How does a small protein hold on to a surface that offers an exposed β-strand, greasy helices and a sheet dotted with charges? The Fiersviridae coat protein poses this problem: a partner has to satisfy backbone hydrogen bonds, cover nonpolar side chains and accommodate charged ones, all in one pose. Every structure and binding outcome here comes from computation, not measurement.

Target sequence: MAAFASVVLQDHAAVDVTFLPRNLEGGIATFVSSDGVPVNDKKITLNMGRPSATGRRKVNIKIAIPVVQDVVVAGVSRPTVVRTAYADMTFQFESTSSLTERADIRDFAYNLLGKAVIVDAIDKVEGPW

Starting binder sequence: NEVEVEYREIIFLRFAADNGDGDEFFMRIERSESVRDGARRRRVRISILFANGNAVTMTFMFDEDPENAEEFFGQDDDEDMEDLEREFERRRRQ

This is the structural model for those sequences.
Amino acid sequence: MAAFASVVLQDHAAVDVTFLPRNLEGGIATFVSSDGVPVNDKKITLNMGRPSATGRRKVNIKIAIPVVQDVVVAGVSRPTVVRTAYADMTFQFESTSSLTERADIRDFAYNLLGKAVIVDAIDKVEGPW
Amino acid sequence: NEVEVEYREIIFLRFAADNGDGDEFFMRIERSESVRDGARRRRVRISILFANGNAVTMTFMFDEDPENAEEFFGQDDDEDMEDLEREFERRRRQ
Repeated sequence: MAAFASVVLQDHAAVDVTFLPRNLEGGIATFVSSDGVPVNDKKITLNMGRPSATGRRKVNIKIAIPVVQDVVVAGVSRPTVVRTAYADMTFQFESTSSLTERADIRDFAYNLLGKAVIVDAIDKVEGPW
Repeated sequence: NEVEVEYREIIFLRFAADNGDGDEFFMRIERSESVRDGARRRRVRISILFANGNAVTMTFMFDEDPENAEEFFGQDDDEDMEDLEREFERRRRQ
């Protein structure tokens, strides 16, 4: 069993962001990257969810990254979350799946995120279609 | 009282694995956008079903509603995966 330890990820500018373990309750591991201002907190959860209606086993990962700006209301400037970027990834495995079958899907998913069709789909969520 | 603007696109792709040993992969890409009271939500969901029955669903969302963060971490996606399996089975039979 892997330790409930920090996770270091790089953003698109290749800057390291460290997520520290915060909570492990009900089978959900929560990791938070904080700069001391709670509205800025970035969060990741890892969850071994309940079986699907078809009996598959699930592994779920959620990421929330807030975008905070100073917003002036009635002459007062306050840090305000103006939007949040979310990512939610769920792997579902047949109950009879082998270790190799599960690792292959993880590797395929990892590699797909770098492919043009997927990069375009994600990046163009703000763009024309 | 506020005007909502919505759109949704769904794209289905079928991939054949290379080298003659290949399994088919089915991919569903859904893009959507809505605006309510000036708060925009944009979502891309990518769902992949492999021939061996294993699956992965990835959702990327940009949301201007601050209340959604709490709801997001409580979400369950079982119903979406069941819909995906039915759609992939339908297309596989073609």

The 94-residue minibinder lays its fourth strand alongside target T84 to Q92, extending the sheet. Its strands face the target's helices, while its own helices lie across the target's sheet. Each variant is built on and compared with the incumbent, the best design so far, and its mutations are kept only if it takes over.

What do D63E, at the end of the binder's fourth strand, and E82N, in its second helix, do together?

Prediction: Computed binding holds steady. The longer E63 keeps the backbone hydrogen bond to target T84 but no longer rests against target Y86. Position 82 only grazes the target with either side chain.

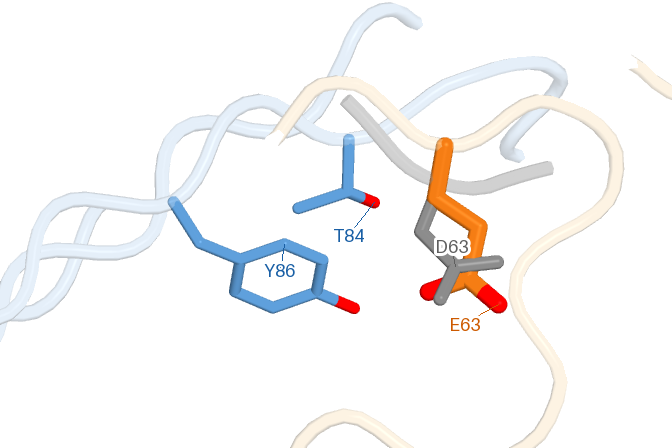
D63E near target T84 and Y86, with the old side chain gray, the new one orange and target residues blue. The close-ups each come from a single predicted structure, whose polar contacts are dashed; the text counts only contacts that most of the models share.

How does I46M, in the third strand, fare?

Prediction: The modelled interface is about as good as before. Flexible methionine keeps isoleucine's contact with target I118 and also reaches I122, while binder V44 loses target A121. The nonpolar packing seems merely redistributed.

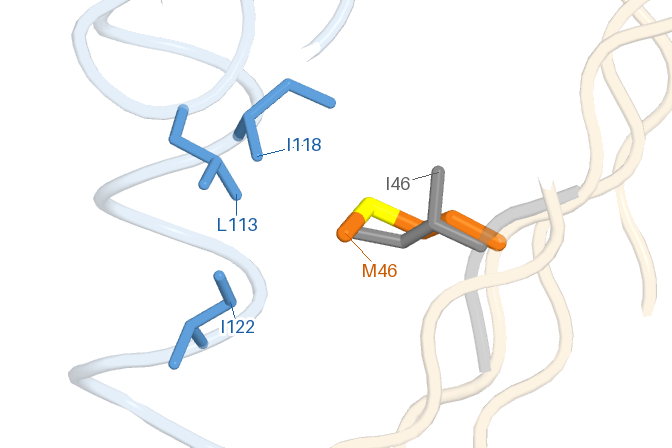
I46M with target L113, I118 and I122.

What happens with N54V and V56W in the pairing strand?

Prediction: The pair is predicted to weaken binding. Valine cannot make asparagine's hydrogen bond to the target E94 backbone, and it also loses target F93. Tryptophan extends from target F91 to I105, A109 and L112, yet the variant still suffers. The lost bond or the ring's bulk could be responsible.

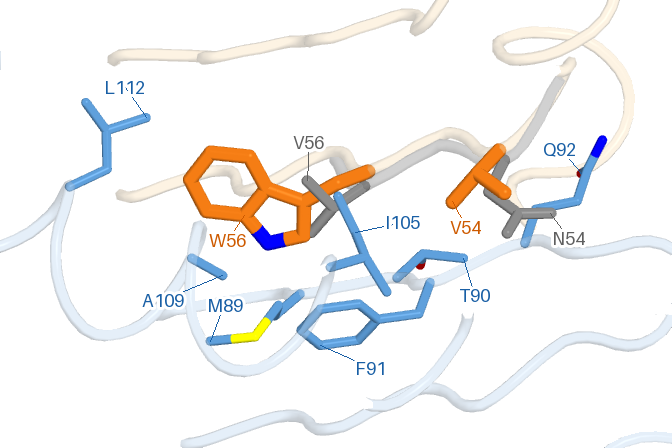
N54V and V56W amid target M89 to Q92, I105, A109 and L112.

And F73Q, in the first helix?

Prediction: Computed binding barely moves. Phenylalanine covers target K43, T45, K62 and A64, whereas glutamine only brushes K62. New contacts elsewhere, including binder V44 with target I122, may compensate, but this ring appears dispensable.

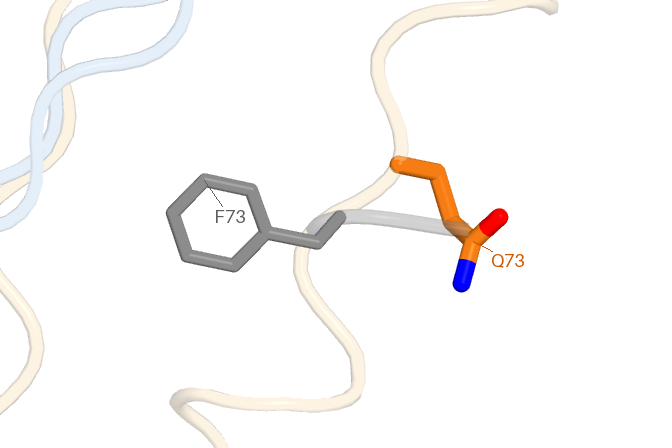
F73Q, with the old binder laid onto the new pose and no target residue near enough to draw.

What comes of E33L in the second strand plus Q75R in the loop between the helices?

Prediction: The modelled interface improves, and this variant becomes the incumbent. Glutamine hardly reaches target K62. With arginine, position 75 makes a backbone hydrogen bond to it and a salt bridge to target D88, despite the lysine's nearby positive charge. Position 33 has no lasting target contact either way, so arginine is the likelier cause, though it is never tested alone.

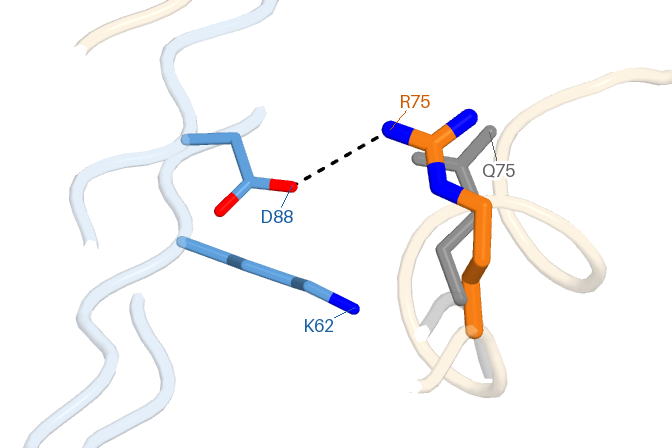
Q75R with target K62 and D88.

Where does A69E, in the first helix, lead?

Prediction: Computed binding stays level. Glutamate retains alanine's contacts with target Y86, packs against A64 and forms a salt bridge with K43. The cost of taking water away from the charges may cancel their attraction.

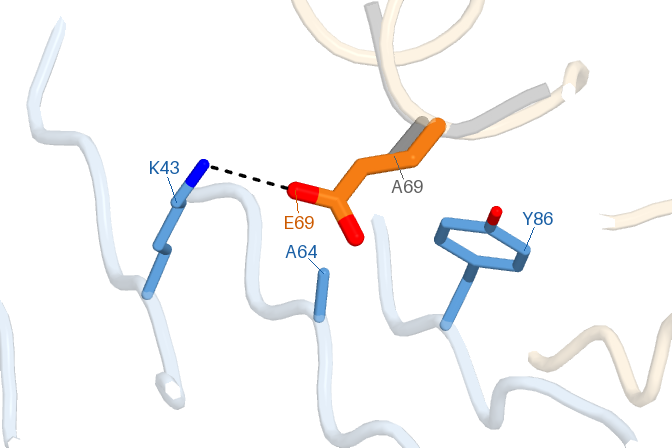
A69E with target K43, A64 and Y86.

What about V56I, in the pairing strand?

Prediction: No real change in binding is predicted. One extra carbon adds target I105 and A109 to the existing F91 contact. The site evidently tolerates modest growth without rewarding it.

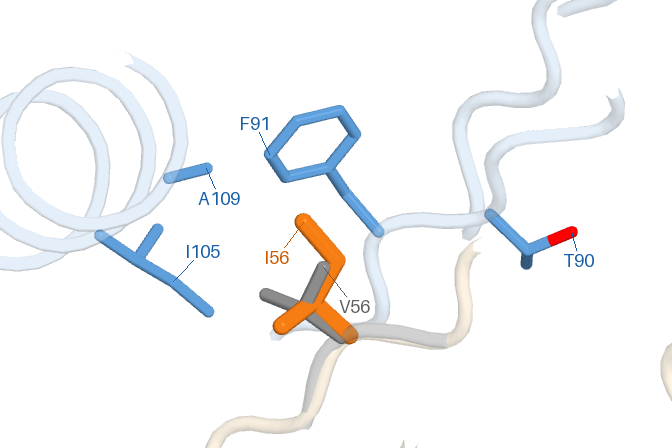
V56I with target T90, F91, I105 and A109.

How does the neighboring A55M perform?

Prediction: Computed binding goes up, and A55M joins E33L and Q75R in the incumbent. Both alanine and methionine pair with target Q92 through the backbone, so direct contacts do not explain the gain. Nearby, binder V56 now reaches target I105 and binder M58 reaches target A109. Methionine, generally more at home in a strand, may help seat this segment.

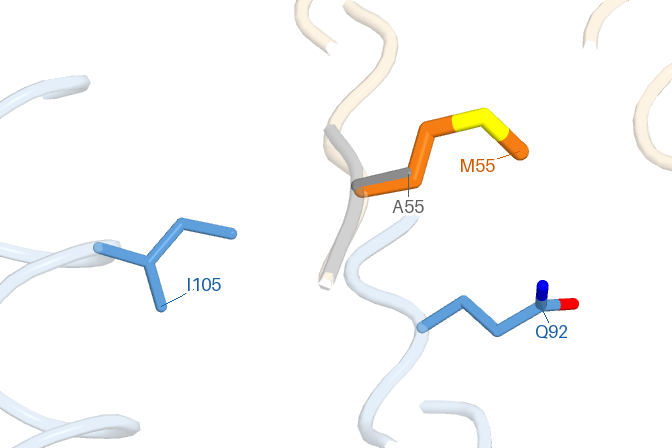
A55M with target Q92 and I105.

What follows from Y7G in the first strand and T57I in the fourth?

Prediction: The modelled interface neither gains nor loses much. Glycine gives up most of tyrosine's contact with target W129, suggesting that this contact contributes little. Isoleucine preserves threonine's backbone pairing with target T90.

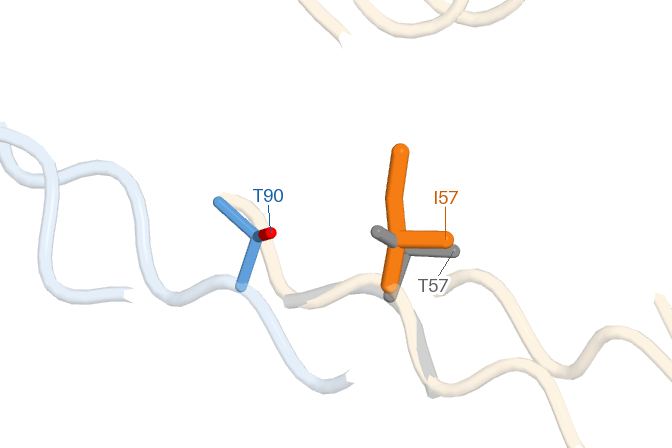
T57I beside target T90.

And F50W in the third strand with N68A in the first helix?

Prediction: Computed binding is essentially unchanged. Tryptophan covers the same target I105 and F108 as phenylalanine, so the larger ring finds no new partner. Alanine settles against target Y86, which asparagine only skims, without evident benefit.

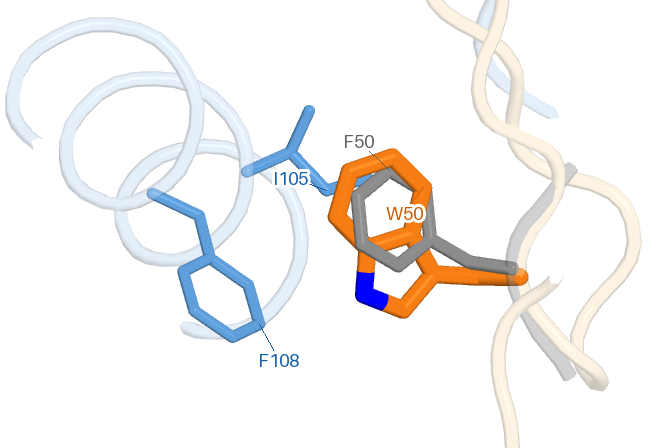
F50W with target I105 and F108.

What does M81E do in the second helix?

Prediction: The modelled interface deteriorates. Methionine lies against target T90 and Q92. Glutamate keeps Q92 and forms a salt bridge with target K58, but loses T90, and binder D77 loses its own bridge to K58. The change probably just trades one ion pair for another while sacrificing nonpolar cover in an already acidic stretch of the binder.

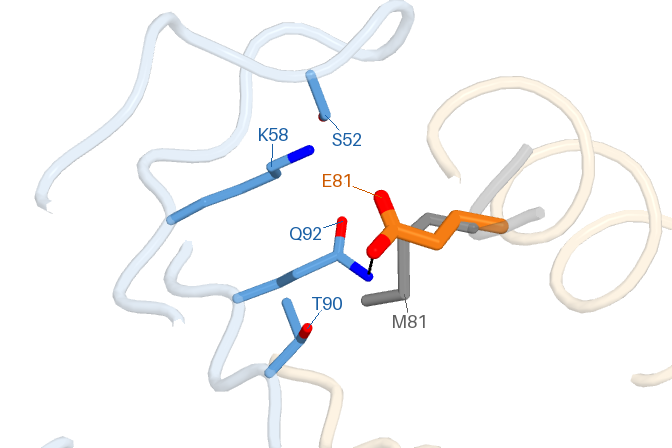
M81E with target S52, K58, T90 and Q92.

How about N52S, in the turn before the pairing strand?

Prediction: Binding is predicted to stay much the same. Both small polar residues sit at the fringe of target E94 and E101, with little interaction to gain or lose.

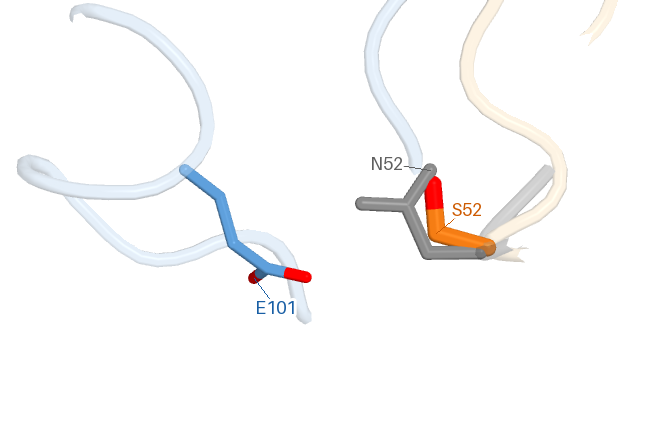
N52S near target E101.

What results from D63S in the fourth strand and F72K in the first helix?

Prediction: Computed binding goes down sharply. Phenylalanine packs against target K62, Y86 and D88, with a backbone hydrogen bond to K62. Lysine keeps only a glancing contact with K62, whose charge may repel it. Serine holds the backbone bond to target T84 but loses Y86. D63E shed that same contact harmlessly, so suspicion falls on position 72.

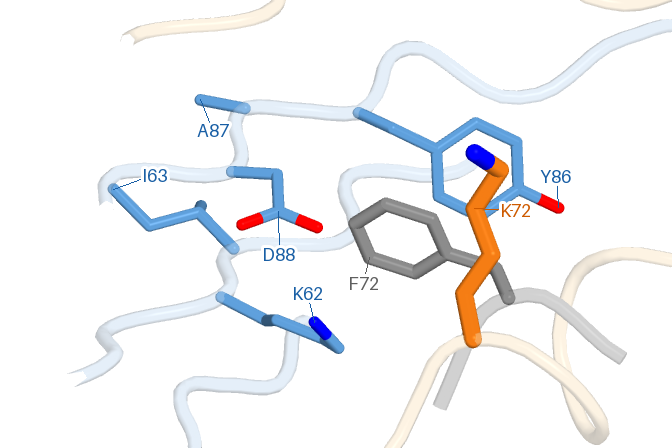
F72K with target K62, I63 and Y86 to D88.

What is the effect of V44I and F50M, both in the third strand?

Prediction: The modelled interface comes out about even. Valine nestles against target A121, I122 and V125, while isoleucine, though larger, only grazes A121 and V125. Methionine preserves phenylalanine's contacts with target I105 and F108, suggesting that position 50 needs no ring. Binder E9, I11 and I29 meanwhile replace Y7 at target W129.

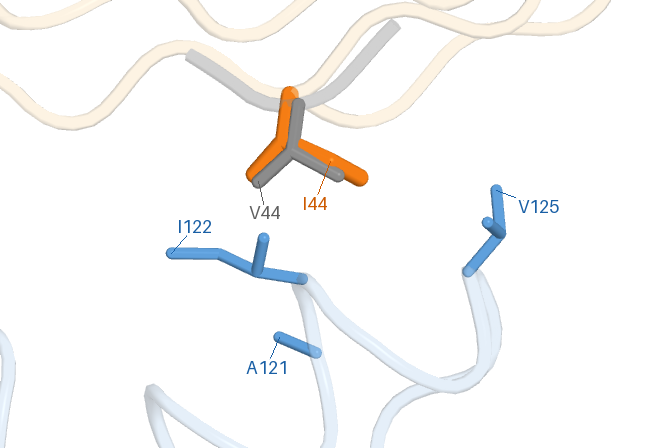
V44I with target A121, I122 and V125.

What does T57I do on its own?

Prediction: Computed binding again shows little change. Both residues are β-branched and suit a strand, and the backbone bond to target T90 does not need threonine's hydroxyl.

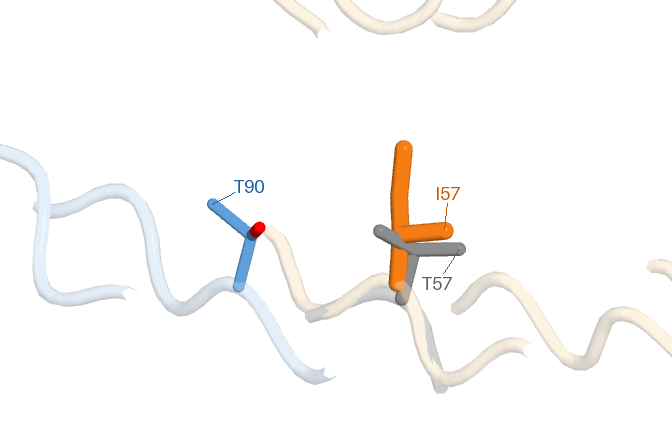
The lone T57I mutation beside target T90.

How do F62Y in the fourth strand and F72A in the first helix play out?

Prediction: Together they are predicted to weaken binding greatly. Tyrosine sits against target A85 just as phenylalanine does. Alanine still touches target Y86 but loses K62 and D88. The added hydroxyl cannot be cleared of blame, but two severe declines now share the loss of binder F72, pointing to its broad ring as an anchor.

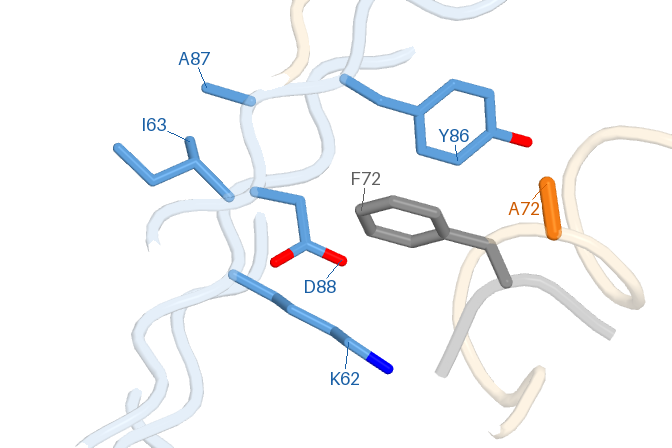
F72A with target K62, I63 and Y86 to D88.

What about M61F, in the pairing strand?

Prediction: Computed binding goes down. Both residues make a backbone bond with target Y86 and pack against it, so local contacts offer no explanation. The rigid ring may shift the strand: binder M58 loses target A109, as it also does with M81E and both F72 replacements.

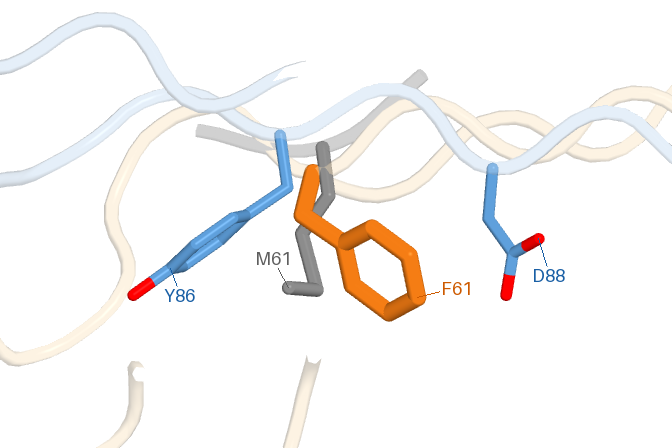
M61F with target Y86 and D88.

The best design carries E33L, A55M and Q75R. It is predicted to bind more strongly than the start, and its interface is modelled with confidence.

Final binder sequence: NEVEVEYREIIFLRFAADNGDGDEFFMRIERSLSVRDGARRRRVRISILFANGNMVTMTFMFDEDPENAEEFFGRDDDEDMEDLEREFERRRRQ

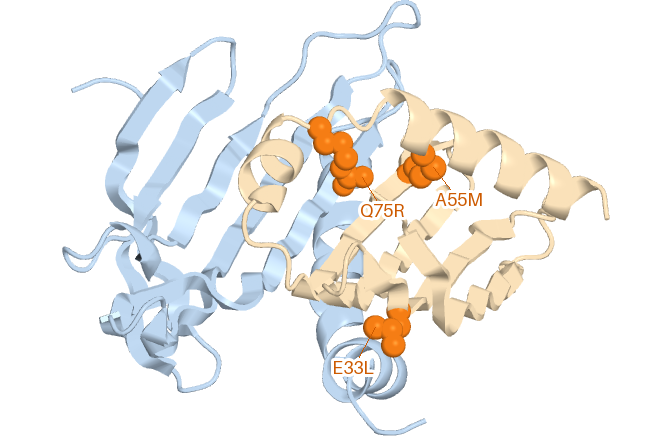
The final complex, with the target pale blue, the binder pale orange and side chains that differ from the start as orange spheres.

So what does this target want? The predictions favor a binder strand that pairs with target T84 to Q92 through positions 55, 57, 59, 61 and 63, with methionine preferred over alanine at 55 and over phenylalanine at 61. Nonpolar side chains at binder 44, 46, 50, 56, 58 and 60 cover the target's helices, and the conservative swaps tried among them bring no predicted gain.

Across the target's sheet, the models favor phenylalanine at binder 72 against target K62, Y86 and D88, methionine at 81 over target T90 and Q92, and probably arginine at 75 to meet target D88. Binder positions 7, 52 and 73 look more forgiving. They argue against replacing F72 with a small or charged residue, putting an acid at 81, or combining the loss of N54 with tryptophan at 56. Extra contacts or a new salt bridge alone do not ensure stronger predicted binding.